# An antibody Fv against a bacterial cupin domain-containing protein

The starting design was an antibody Fv modelled against the strands and neighboring loops of a bacterial cupin domain-containing protein.

Target sequence: MSEQPLIDPSQENILSLANETQFAPNGIVSRTLFRTAAARVVLFGFAEGQELSEHTSTSQALIQILSGECDFSLAGTPHRLKAGDLLYMPPGLAHAVKATQPFSMLLTLFKPEGASRDNSRPTPAPLPAEDR

Starting design: VH: QVQLQQSGPRLVRPSQTLSLTCAISGDSIDTDDNVWSWIRQSPSRGLEWLGRTEYLLIPTNDYAVSVKSRITVNPDTSRNQFTLQLNSVTPEDTALYYCARSQFMSDFFEIWGQGTLVTVSS VL: QSALTQPASVSGSPGQSITISCTGTSSVPVSLDYVSWYQQHPDKAPKVLLYEVNKRASGVSSRFSGSKSGNTASLTISGLQAEDQADYHCSSVDAYANFVFGGGTKLTVL

Backbone model:
């Protein structure tokens, strides 16, 4: 995966998400549309039966189902989503997805306002208290 | 708590492939928030970011333009590690190579490997 | 050629304050809102000091502060100590969130 994002953020861009969506047999195809320091937008095409195991993210996410149908588990509770559905996931929400038929989605990730970065903490040291 | 341990050969001949491994402990390579990069340092160019791999639902890679035609970064979830392959090396690829972790949409590298000096010469 | 320019060296005496600059070039647009600073002692990996211009990484002394004005970001070290003698690197990101480093600055404590 060495492709440059499809959107050049220095200029206006118009894309057809339907035309840009790609599928592979027994696979998942991702295409980065937009990647900046503040946000990332990725287009996914899932073959039937493909799935992603439960995990979490520190980012906020918006997911738009563009075509087809999937099962999206949120904190262990399954939800059937179809074309036209929008899902918002707050930071830290456990989620998993399974394609019940070929489906496509647009994933928008953006940085939560004021979020702590746990892995930016060094080992505690005997220093004066400081404002972060 | 999170540690990155590098391994790989320290001498590579011109035209061959430079191959380095970064083993991860205290964290998982396939966590959505983690971004895994290779960075090199030489006296003439200073620090130079080479590329990254990250799991945004599936593995996704980005590479610096200067090495894009020659580089591959490969995640390996079964071994919890990632590798650098840099093809067709020349003496100008001689550098101290680091692996490092950042967070998604991160503007900095909090955790670094110990560094591996790789010399490209006959 | 780096998109971020740093002075090759700076020096100061213990107790003084010093400033290291990091200036964007017009050849590669970078965001100075995402400037980070690293300290690197000899034979050691870089260690992050600041991110997003002026936010200190956890456990970093308040003697390290950052600012930006125009197309220049600055790292200021107050109350200079012998152990501050090191190389200092700035970094930021381009429009595609690819990382760019400055050329580095060698700080000598006199």
């Amino acid at each position: 995966m060495s492709e440059q994002p499809l959107i050049d953020p220095s200029q206006e861009n118009i894309l057809s998400l339907a035309n840009e969506t790609q599928f592979a047999p027994n696979g998942i195809v991702s295409r980065t549309l937009f990647r900046t320091a503040a946000a990332r937008v990725v287009l996914f095409g899932f073959a039937e039966g493909q799935e992603l195991s439960e995990h979490t993210s520190t980012s906020q996410a918006l997911i738009q189902i563009l075509s087809g149908e999937c099962d999206f588990s949120l904190a262990g509770t399954p939800h059937r989503l179809k074309a036209g559905d929008l899902l918002y996931m707050p930071p830290g929400l456990a989620h998993a997805v399974k394609a019940t038929q070929p489906f496509s989605m647009l994933l928008t990730l953006f940085k939560p306002e004021g979020a702590s970065r746990d892995n930016s903490r060094p080992t505690p040291a005997p220093l004066p208290a400081e404002d972060r | 708590q999170v540690q990155l341990q590098q391994s790989g050969p320290r001498l590579v001949r011109p035209s061959q492939t430079l191959s380095l491994t970064c083993a991860i402990s205290g964290d998982s390579i396939d966590t959505d928030d983690n971004v895994w990069s290779w960075i090199r340092q030489s006296p003439s160019r200073g620090l130079e970011w080479l590329g990254r791999t990250e799991y945004l639902l599936i593995p996704t890679n980005d590479y610096a333009v200067s090495v894009k035609s020659r580089i591959t970064v490969n995640p390996d979830t079964s071994r919890n590690q990632f590798t650098l392959q840099l093809n067709s090396v020349t003496p100008e690829d001689t550098a101290l190579y680091y692996c490092a972790r950042s967070q998604f949409m991160s503007d900095f590298f909090e955790i670094w490997g110990q560094g591996t000096l790789v010399t490209v010469s006959s | 050629q780096s998109a971020l320019t740093q002075p090759a060296s700076v020096s100061g005496s213990p107790g003084q304050s010093i400033t290291i600059s990091c200036t964007g070039t017009s050849s590669v647009p970078v965001s100075l809102d995402y400037v980070s600073w690293y300290q690197q002692h000899p034979d050691k990996a870089p260690k992050v000091l600041l991110y997003e211009v002026n936010k200190r990484a956890s456990g970093v002394s308040s003697r390290f502060s950052g600012s930006k004005s125009g197309n220049t970001a600055s790292l200021t070290i107050s109350g200079l100590q012998a152990e501050d003698q090191a190389d200092y690197h700035c970094s930021s990101v381009d429009a595609y969130a690819n990382f760019v480093f400055g050329g580095g600055t060698k700080l000598t404590v006199l």

Antibody residues carry the prefix H: (heavy) or L: (light), and target residues have none. Numbering is sequential along each chain.

CDR-H2 laid H:Leu56, H:Leu57 and H:Ile58 across a largely hydrophobic strand surface that included Ile28, Val42, Phe44 and Leu107, while H:Glu54 formed salt bridges with Arg35 and Arg40. In CDR-H1, H:Asp33 hydrogen-bonded to Ser57 and Thr58. CDR-H3 rested against residues 38–40 and 109–111, and the light chain reached Ala37, Lys111 and the target's N-terminal segment.

All structures, and every gain, loss or tie described here, were computed rather than measured. Each mutant was built from and compared with the best design at that point, called the parent.

## Charged residues facing the target's loops

H:Asn61Leu/L:Glu52Tyr replaced a CDR-H2 asparagine that had no lasting contact and a CDR-L2 glutamate that formed a salt bridge with Lys111. The mutant scored below the parent. It could not be placed reliably on the target, so its contacts were uncertain, although loss of the charge pair was a plausible cause.

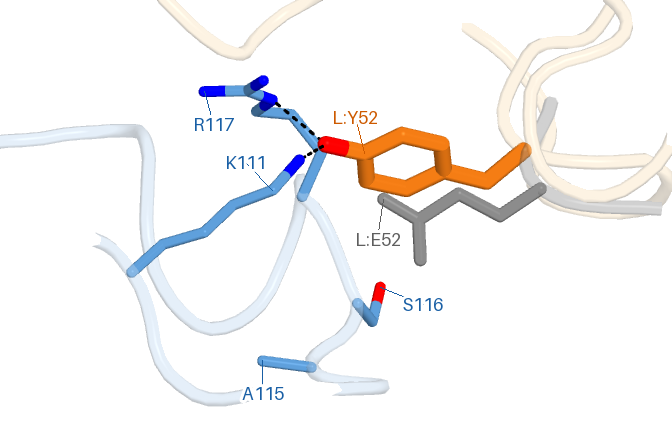
L:Glu52Tyr near Lys111, Ser116 and Arg117, with the old side chain in gray, the new one in orange and target residues in blue. In every panel, a dashed line is a polar contact in that particular model; the text goes by what most predictions agree on, which may be fewer bonds.

H:Asn34His/H:Glu110Asp altered a CDR-H1 residue with no regular partner and shortened a CDR-H3 glutamate that lay against Asn119. Predicted affinity was essentially unchanged, and the parent was kept. Neither new residue made a persistent contact. The Fv shifted, and H:Asp32 and H:Asp33 lost hydrogen bonds, so the contacts did not readily explain the tie.

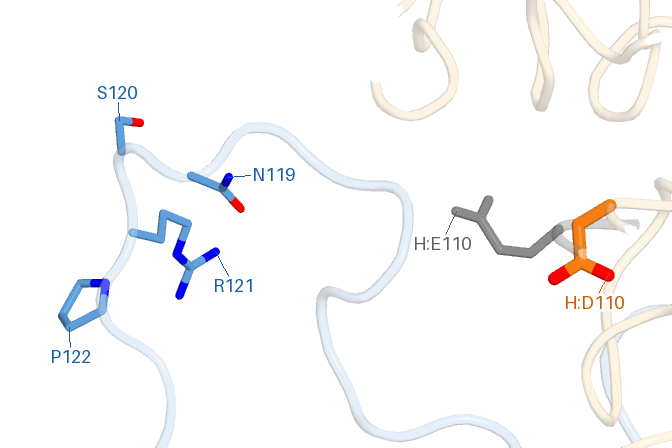
H:Glu110Asp beside the target segment from Asn119 to Pro122.

L:Glu52Trp changed only the salt-bridge partner of Lys111. This mutant ranked lower, and no dependable binding geometry emerged. Together with the tyrosine mutant, it suggested that a carboxylate suited the neighboring lysine better than a bulky, uncharged ring did.

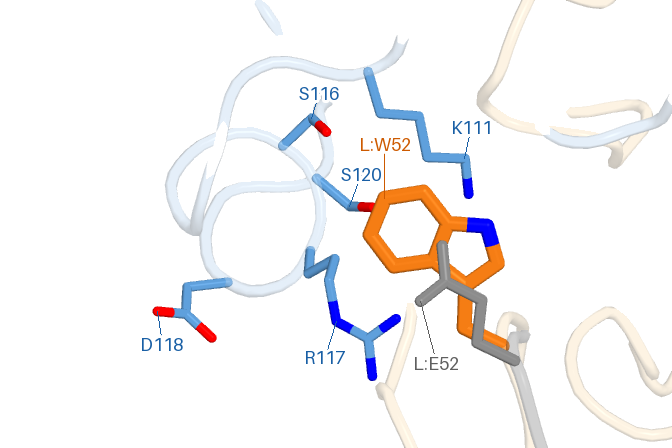
L:Glu52Trp with Lys111, Ser116, Arg117 and Asp118.

## The middle of CDR-H3

H:Met105Phe replaced a methionine that touched Ala38, Ala39, Phe110 and Lys111. The modelled interaction became far stronger, and this mutant became the parent. Phenylalanine kept those contacts, added Ala37, Arg40 and Leu109, and hydrogen-bonded to Lys111 through its backbone. A broad, rigid ring probably filled this mostly nonpolar patch better than a flexible chain. Nearby, H:Phe104 lost contact with Ser59, but H:Arg101 and H:Ser106 engaged Arg121 and Arg117, respectively, in the target's C-terminal tail.

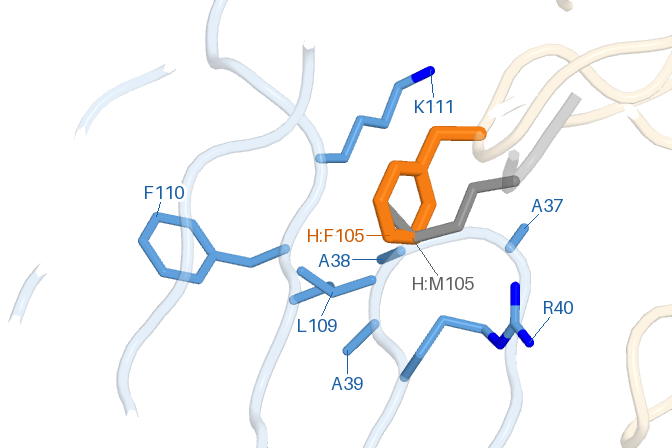
H:Met105Phe among target residues Ala37 to Arg40 and Leu109 to Lys111.

H:Gln103His/H:Phe108Glu changed two residues that rested on Asn119, the phenylalanine also bonding to it through the backbone. The pair was computed to be unfavorable. Histidine met Arg121 and glutamate formed a salt bridge with Arg117, but the Fv moved, and H:Val2 and H:Asp27 lost contacts with Pro122 and Thr123. The new charge pair apparently did not make up for the disturbance along the tail.

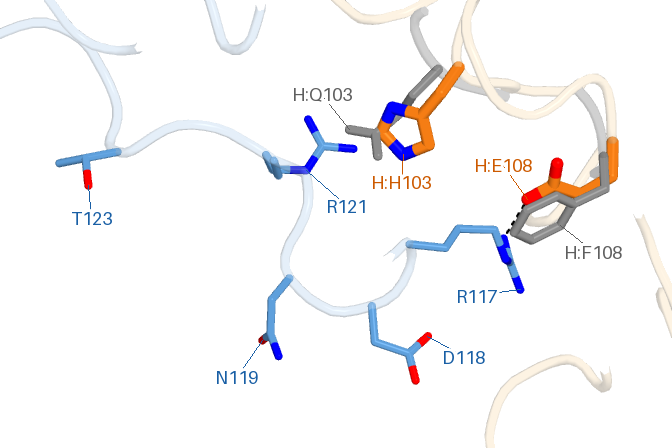
H:Gln103His/H:Phe108Glu with Arg117, Asn119, Arg121 and Thr123.

## CDR-H2 and CDR-L1

H:Thr60Ser/L:Leu32Ile made conservative changes to a threonine that grazed Ser30 and a leucine with no consistent target contact. The mutant scored about level with the parent and was not carried forward. Neither replacement engaged the target steadily, which fitted a peripheral role for both, although some hydrogen bonds to the tail were lost elsewhere.

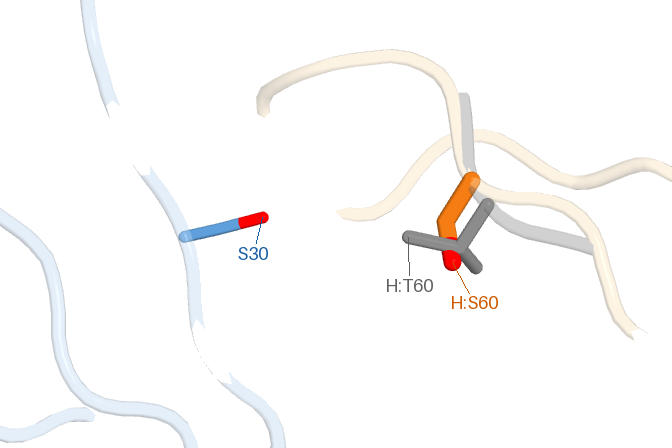
H:Thr60Ser next to Ser30.

L:Tyr34Phe removed the hydroxyl from a CDR-L1 ring that leaned on Ala37. Predicted affinity was lower. The ring still met Ala37, so local packing did not explain the result. Heavy-chain contacts with Pro122 and Thr123 disappeared while others formed, suggesting that the hydroxyl may have influenced how the Fv sat.

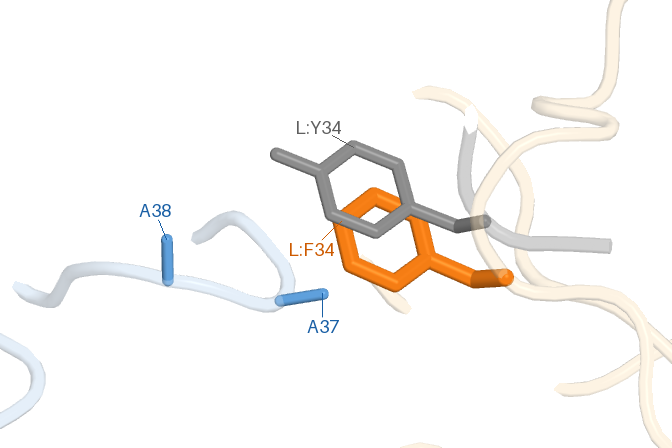
L:Tyr34Phe beside Ala37 and Ala38.

H:Leu56Glu/H:Ile111Met replaced a leucine lying on Val42, Leu107 and Leu109 and a CDR-H3 isoleucine touching Ser120. The modelled interaction weakened. Glutamate stayed against the two leucines but left Val42, and methionine found no stable partner. Placing a charge on hydrophobic strands was probably costly, though the second change and lost tail contacts could also have contributed.

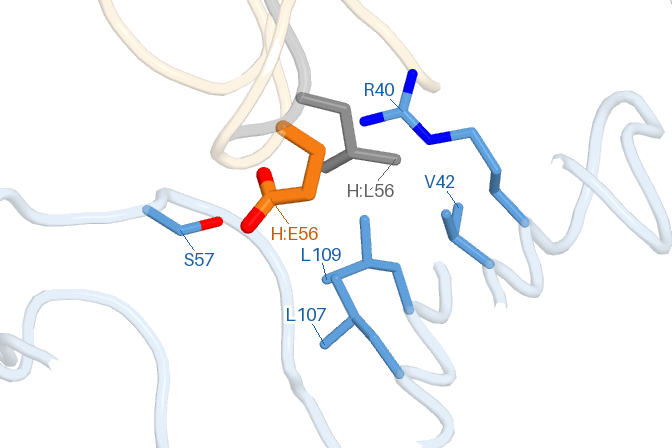
H:Leu56Glu with Arg40, Val42, Leu107 and Leu109.

H:Asn61Ser/L:Tyr34Phe combined removal of the hydroxyl near Ala37 with shortening of an asparagine that now brushed Ser2 and Glu3. The combination ranked below the parent. Serine made no lasting contact, phenylalanine remained on Ala37, and the Fv shifted and lost contacts with Thr123. Since L:Tyr34Phe had scored lower by itself, it may have accounted for this result too.

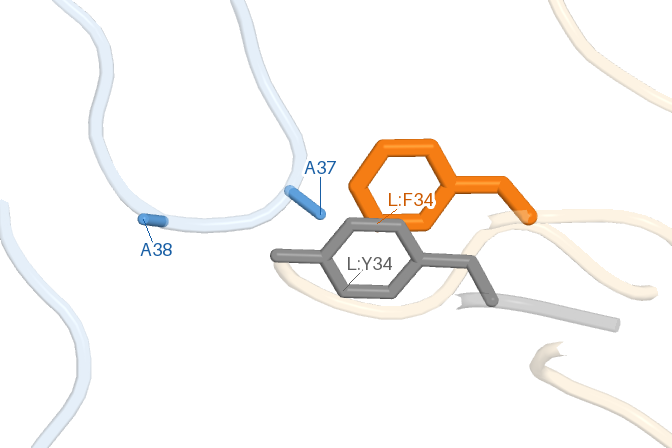
The L:Tyr34Phe change of the double mutant, with Ala37 and Ala38.

## The flanks of CDR-H3 and the target's termini

H:Asp32Gln/H:Glu110Ala removed two negative charges. The aspartate lay at the edge of His55, Thr56 and Ser57. The glutamate packed against Asn119 and Ser120 and bonded to their backbone, but it also sat close to Asp118. This mutant scored above the parent and replaced it. Glutamine remained marginal, alanine kept the packing, and L:Tyr51 and L:Glu52 gained contacts with Ser116. Relief of repulsion from Asp118 was a likely reason, although neither change was tested alone.

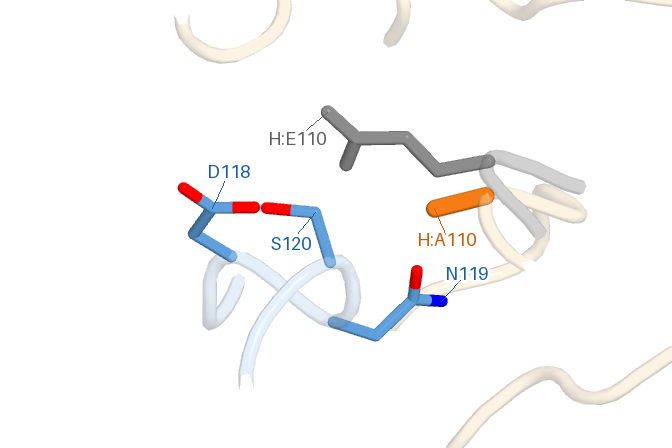
H:Glu110Ala with Asp118, Asn119 and Ser120.

H:Ala110Val/L:Val93Tyr enlarged both that alanine, on Asn119 and Ser120, and a CDR-L3 valine that only just reached Ala37. Together the changes were computed to be unfavorable. H:Val110 kept the same partners and L:Tyr93 settled against Ala37, but H:Phe105 lost its bond to Lys111 and H:Leu56 left Leu107 and Leu109 for Arg40. Extra bulk at either site may have unseated the central contacts.

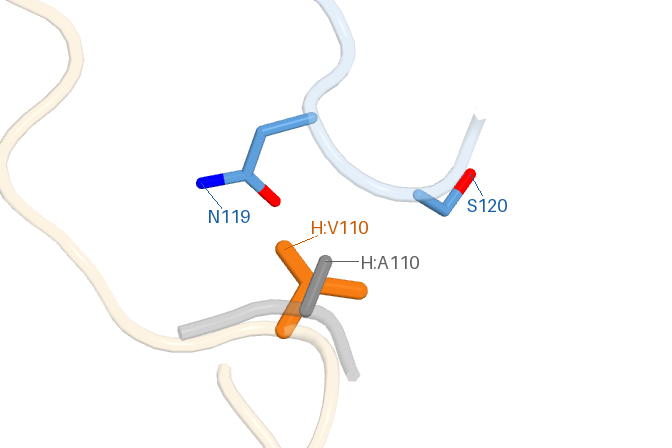
H:Ala110Val beside Asn119 and Ser120.

H:Phe108Glu/L:Tyr96Arg exchanged two aromatic residues for charged ones. The phenylalanine had lain on Asn119, while the CDR-L3 tyrosine had hydrogen-bonded to Gln4 and covered Gln4, Pro5, Asp8 and Pro9. Predicted affinity was far lower. Glutamate held on to Asn119 and added a hydrogen bond, and arginine bonded to the Pro5 backbone and paired with Asp8. These polar links seemingly could not replace aromatic packing, particularly along the N-terminal segment, but the share of each change was unresolved.

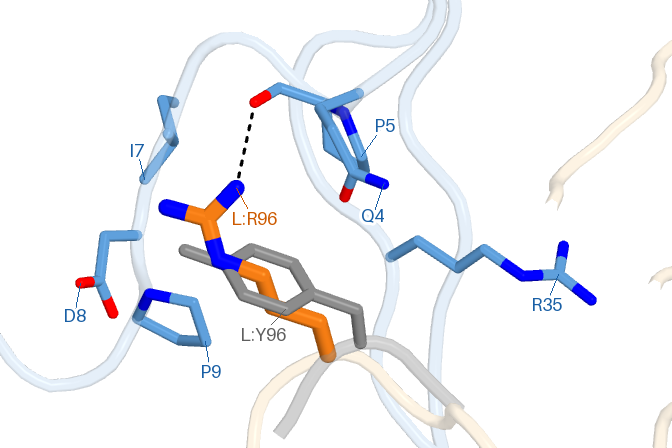
L:Tyr96Arg with Gln4, Pro5, Asp8 and Pro9.

H:Ser102Asp put a charge on a CDR-H3 position in glancing contact with Asn119. The mutant ranked lower. Aspartate engaged Asn119 no more closely, and H:Phe105 lost Ala37 and Ala39. A carboxylate with no positive partner on the target may have been costly to desolvate or may have distorted the loop.

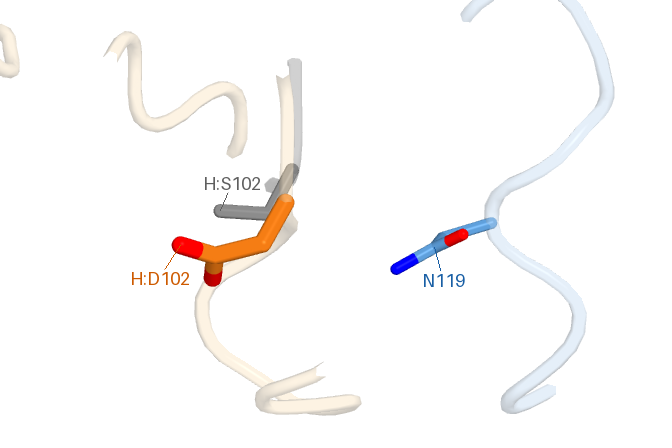
H:Ser102Asp next to Asn119.

## The hydrophobic strands and CDR-L3

H:Leu56Val/L:Ala95Leu shortened the leucine on Val42, Leu107 and Leu109 and enlarged an alanine on Pro9. The modelled interaction grew stronger, and both changes were kept. Valine touched only Val42, the adjacent H:Leu57 picked up Leu107, and L:Leu95 stayed on Pro9. The gain could have come from a better nonpolar fit on the strands, fuller coverage of the proline, or both.

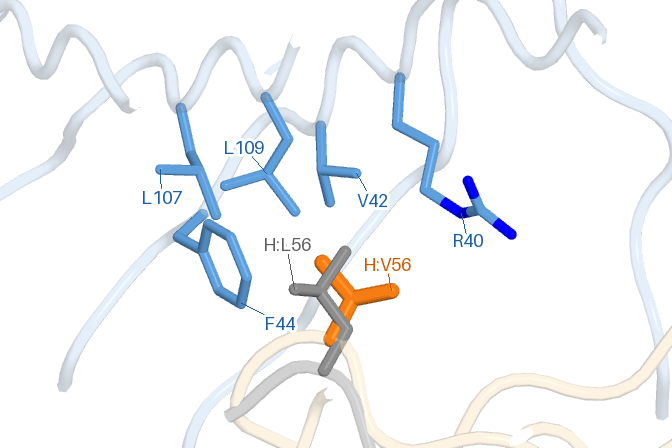
H:Leu56Val with Val42, Phe44, Leu107 and Leu109.

## The interface as a whole

The best design was H:Asp32Gln/H:Leu56Val/H:Met105Phe/H:Glu110Ala/L:Ala95Leu. It ranked far above the start, and its interface was predicted with confidence.

Final design: VH: QVQLQQSGPRLVRPSQTLSLTCAISGDSIDTQDNVWSWIRQSPSRGLEWLGRTEYVLIPTNDYAVSVKSRITVNPDTSRNQFTLQLNSVTPEDTALYYCARSQFFSDFFAIWGQGTLVTVSS VL: QSALTQPASVSGSPGQSITISCTGTSSVPVSLDYVSWYQQHPDKAPKVLLYEVNKRASGVSSRFSGSKSGNTASLTISGLQAEDQADYHCSSVDLYANFVFGGGTKLTVL

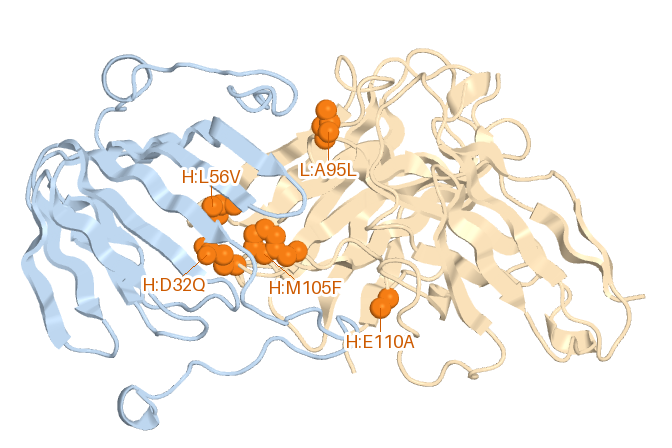
The final complex, with the target in pale blue, the binder in pale orange and side chains that differ from the start as orange spheres.

The predictions favored a nonpolar center, above all phenylalanine at H:105 against Ala37 to Ala39 and Leu109 to Lys111, the only gain traced to a single change. H:Phe104 and the aliphatic residues at H:56 to H:58 covered the adjoining strands. Around them, the best design kept carboxylates opposite positive charges, H:Glu54 at Arg35 and Arg40 and L:Glu52 at Lys111, while H:Asp33 bonded to Ser57 and Thr58. Of these three acids, only L:Glu52 was varied. Single changes also supported tyrosine over phenylalanine at L:34 and serine over aspartate at H:102.

Less certainly, since the evidence came from paired changes, the predictions favored a small, neutral residue at H:110 and phenylalanine at H:108 along the tail, with L:Leu95 and L:Tyr96 on the N-terminal segment. They argued against charge on the hydrophobic strands, a large ring at L:52, added bulk at H:110 and L:93 together, and trading aromatic packing for a new salt bridge.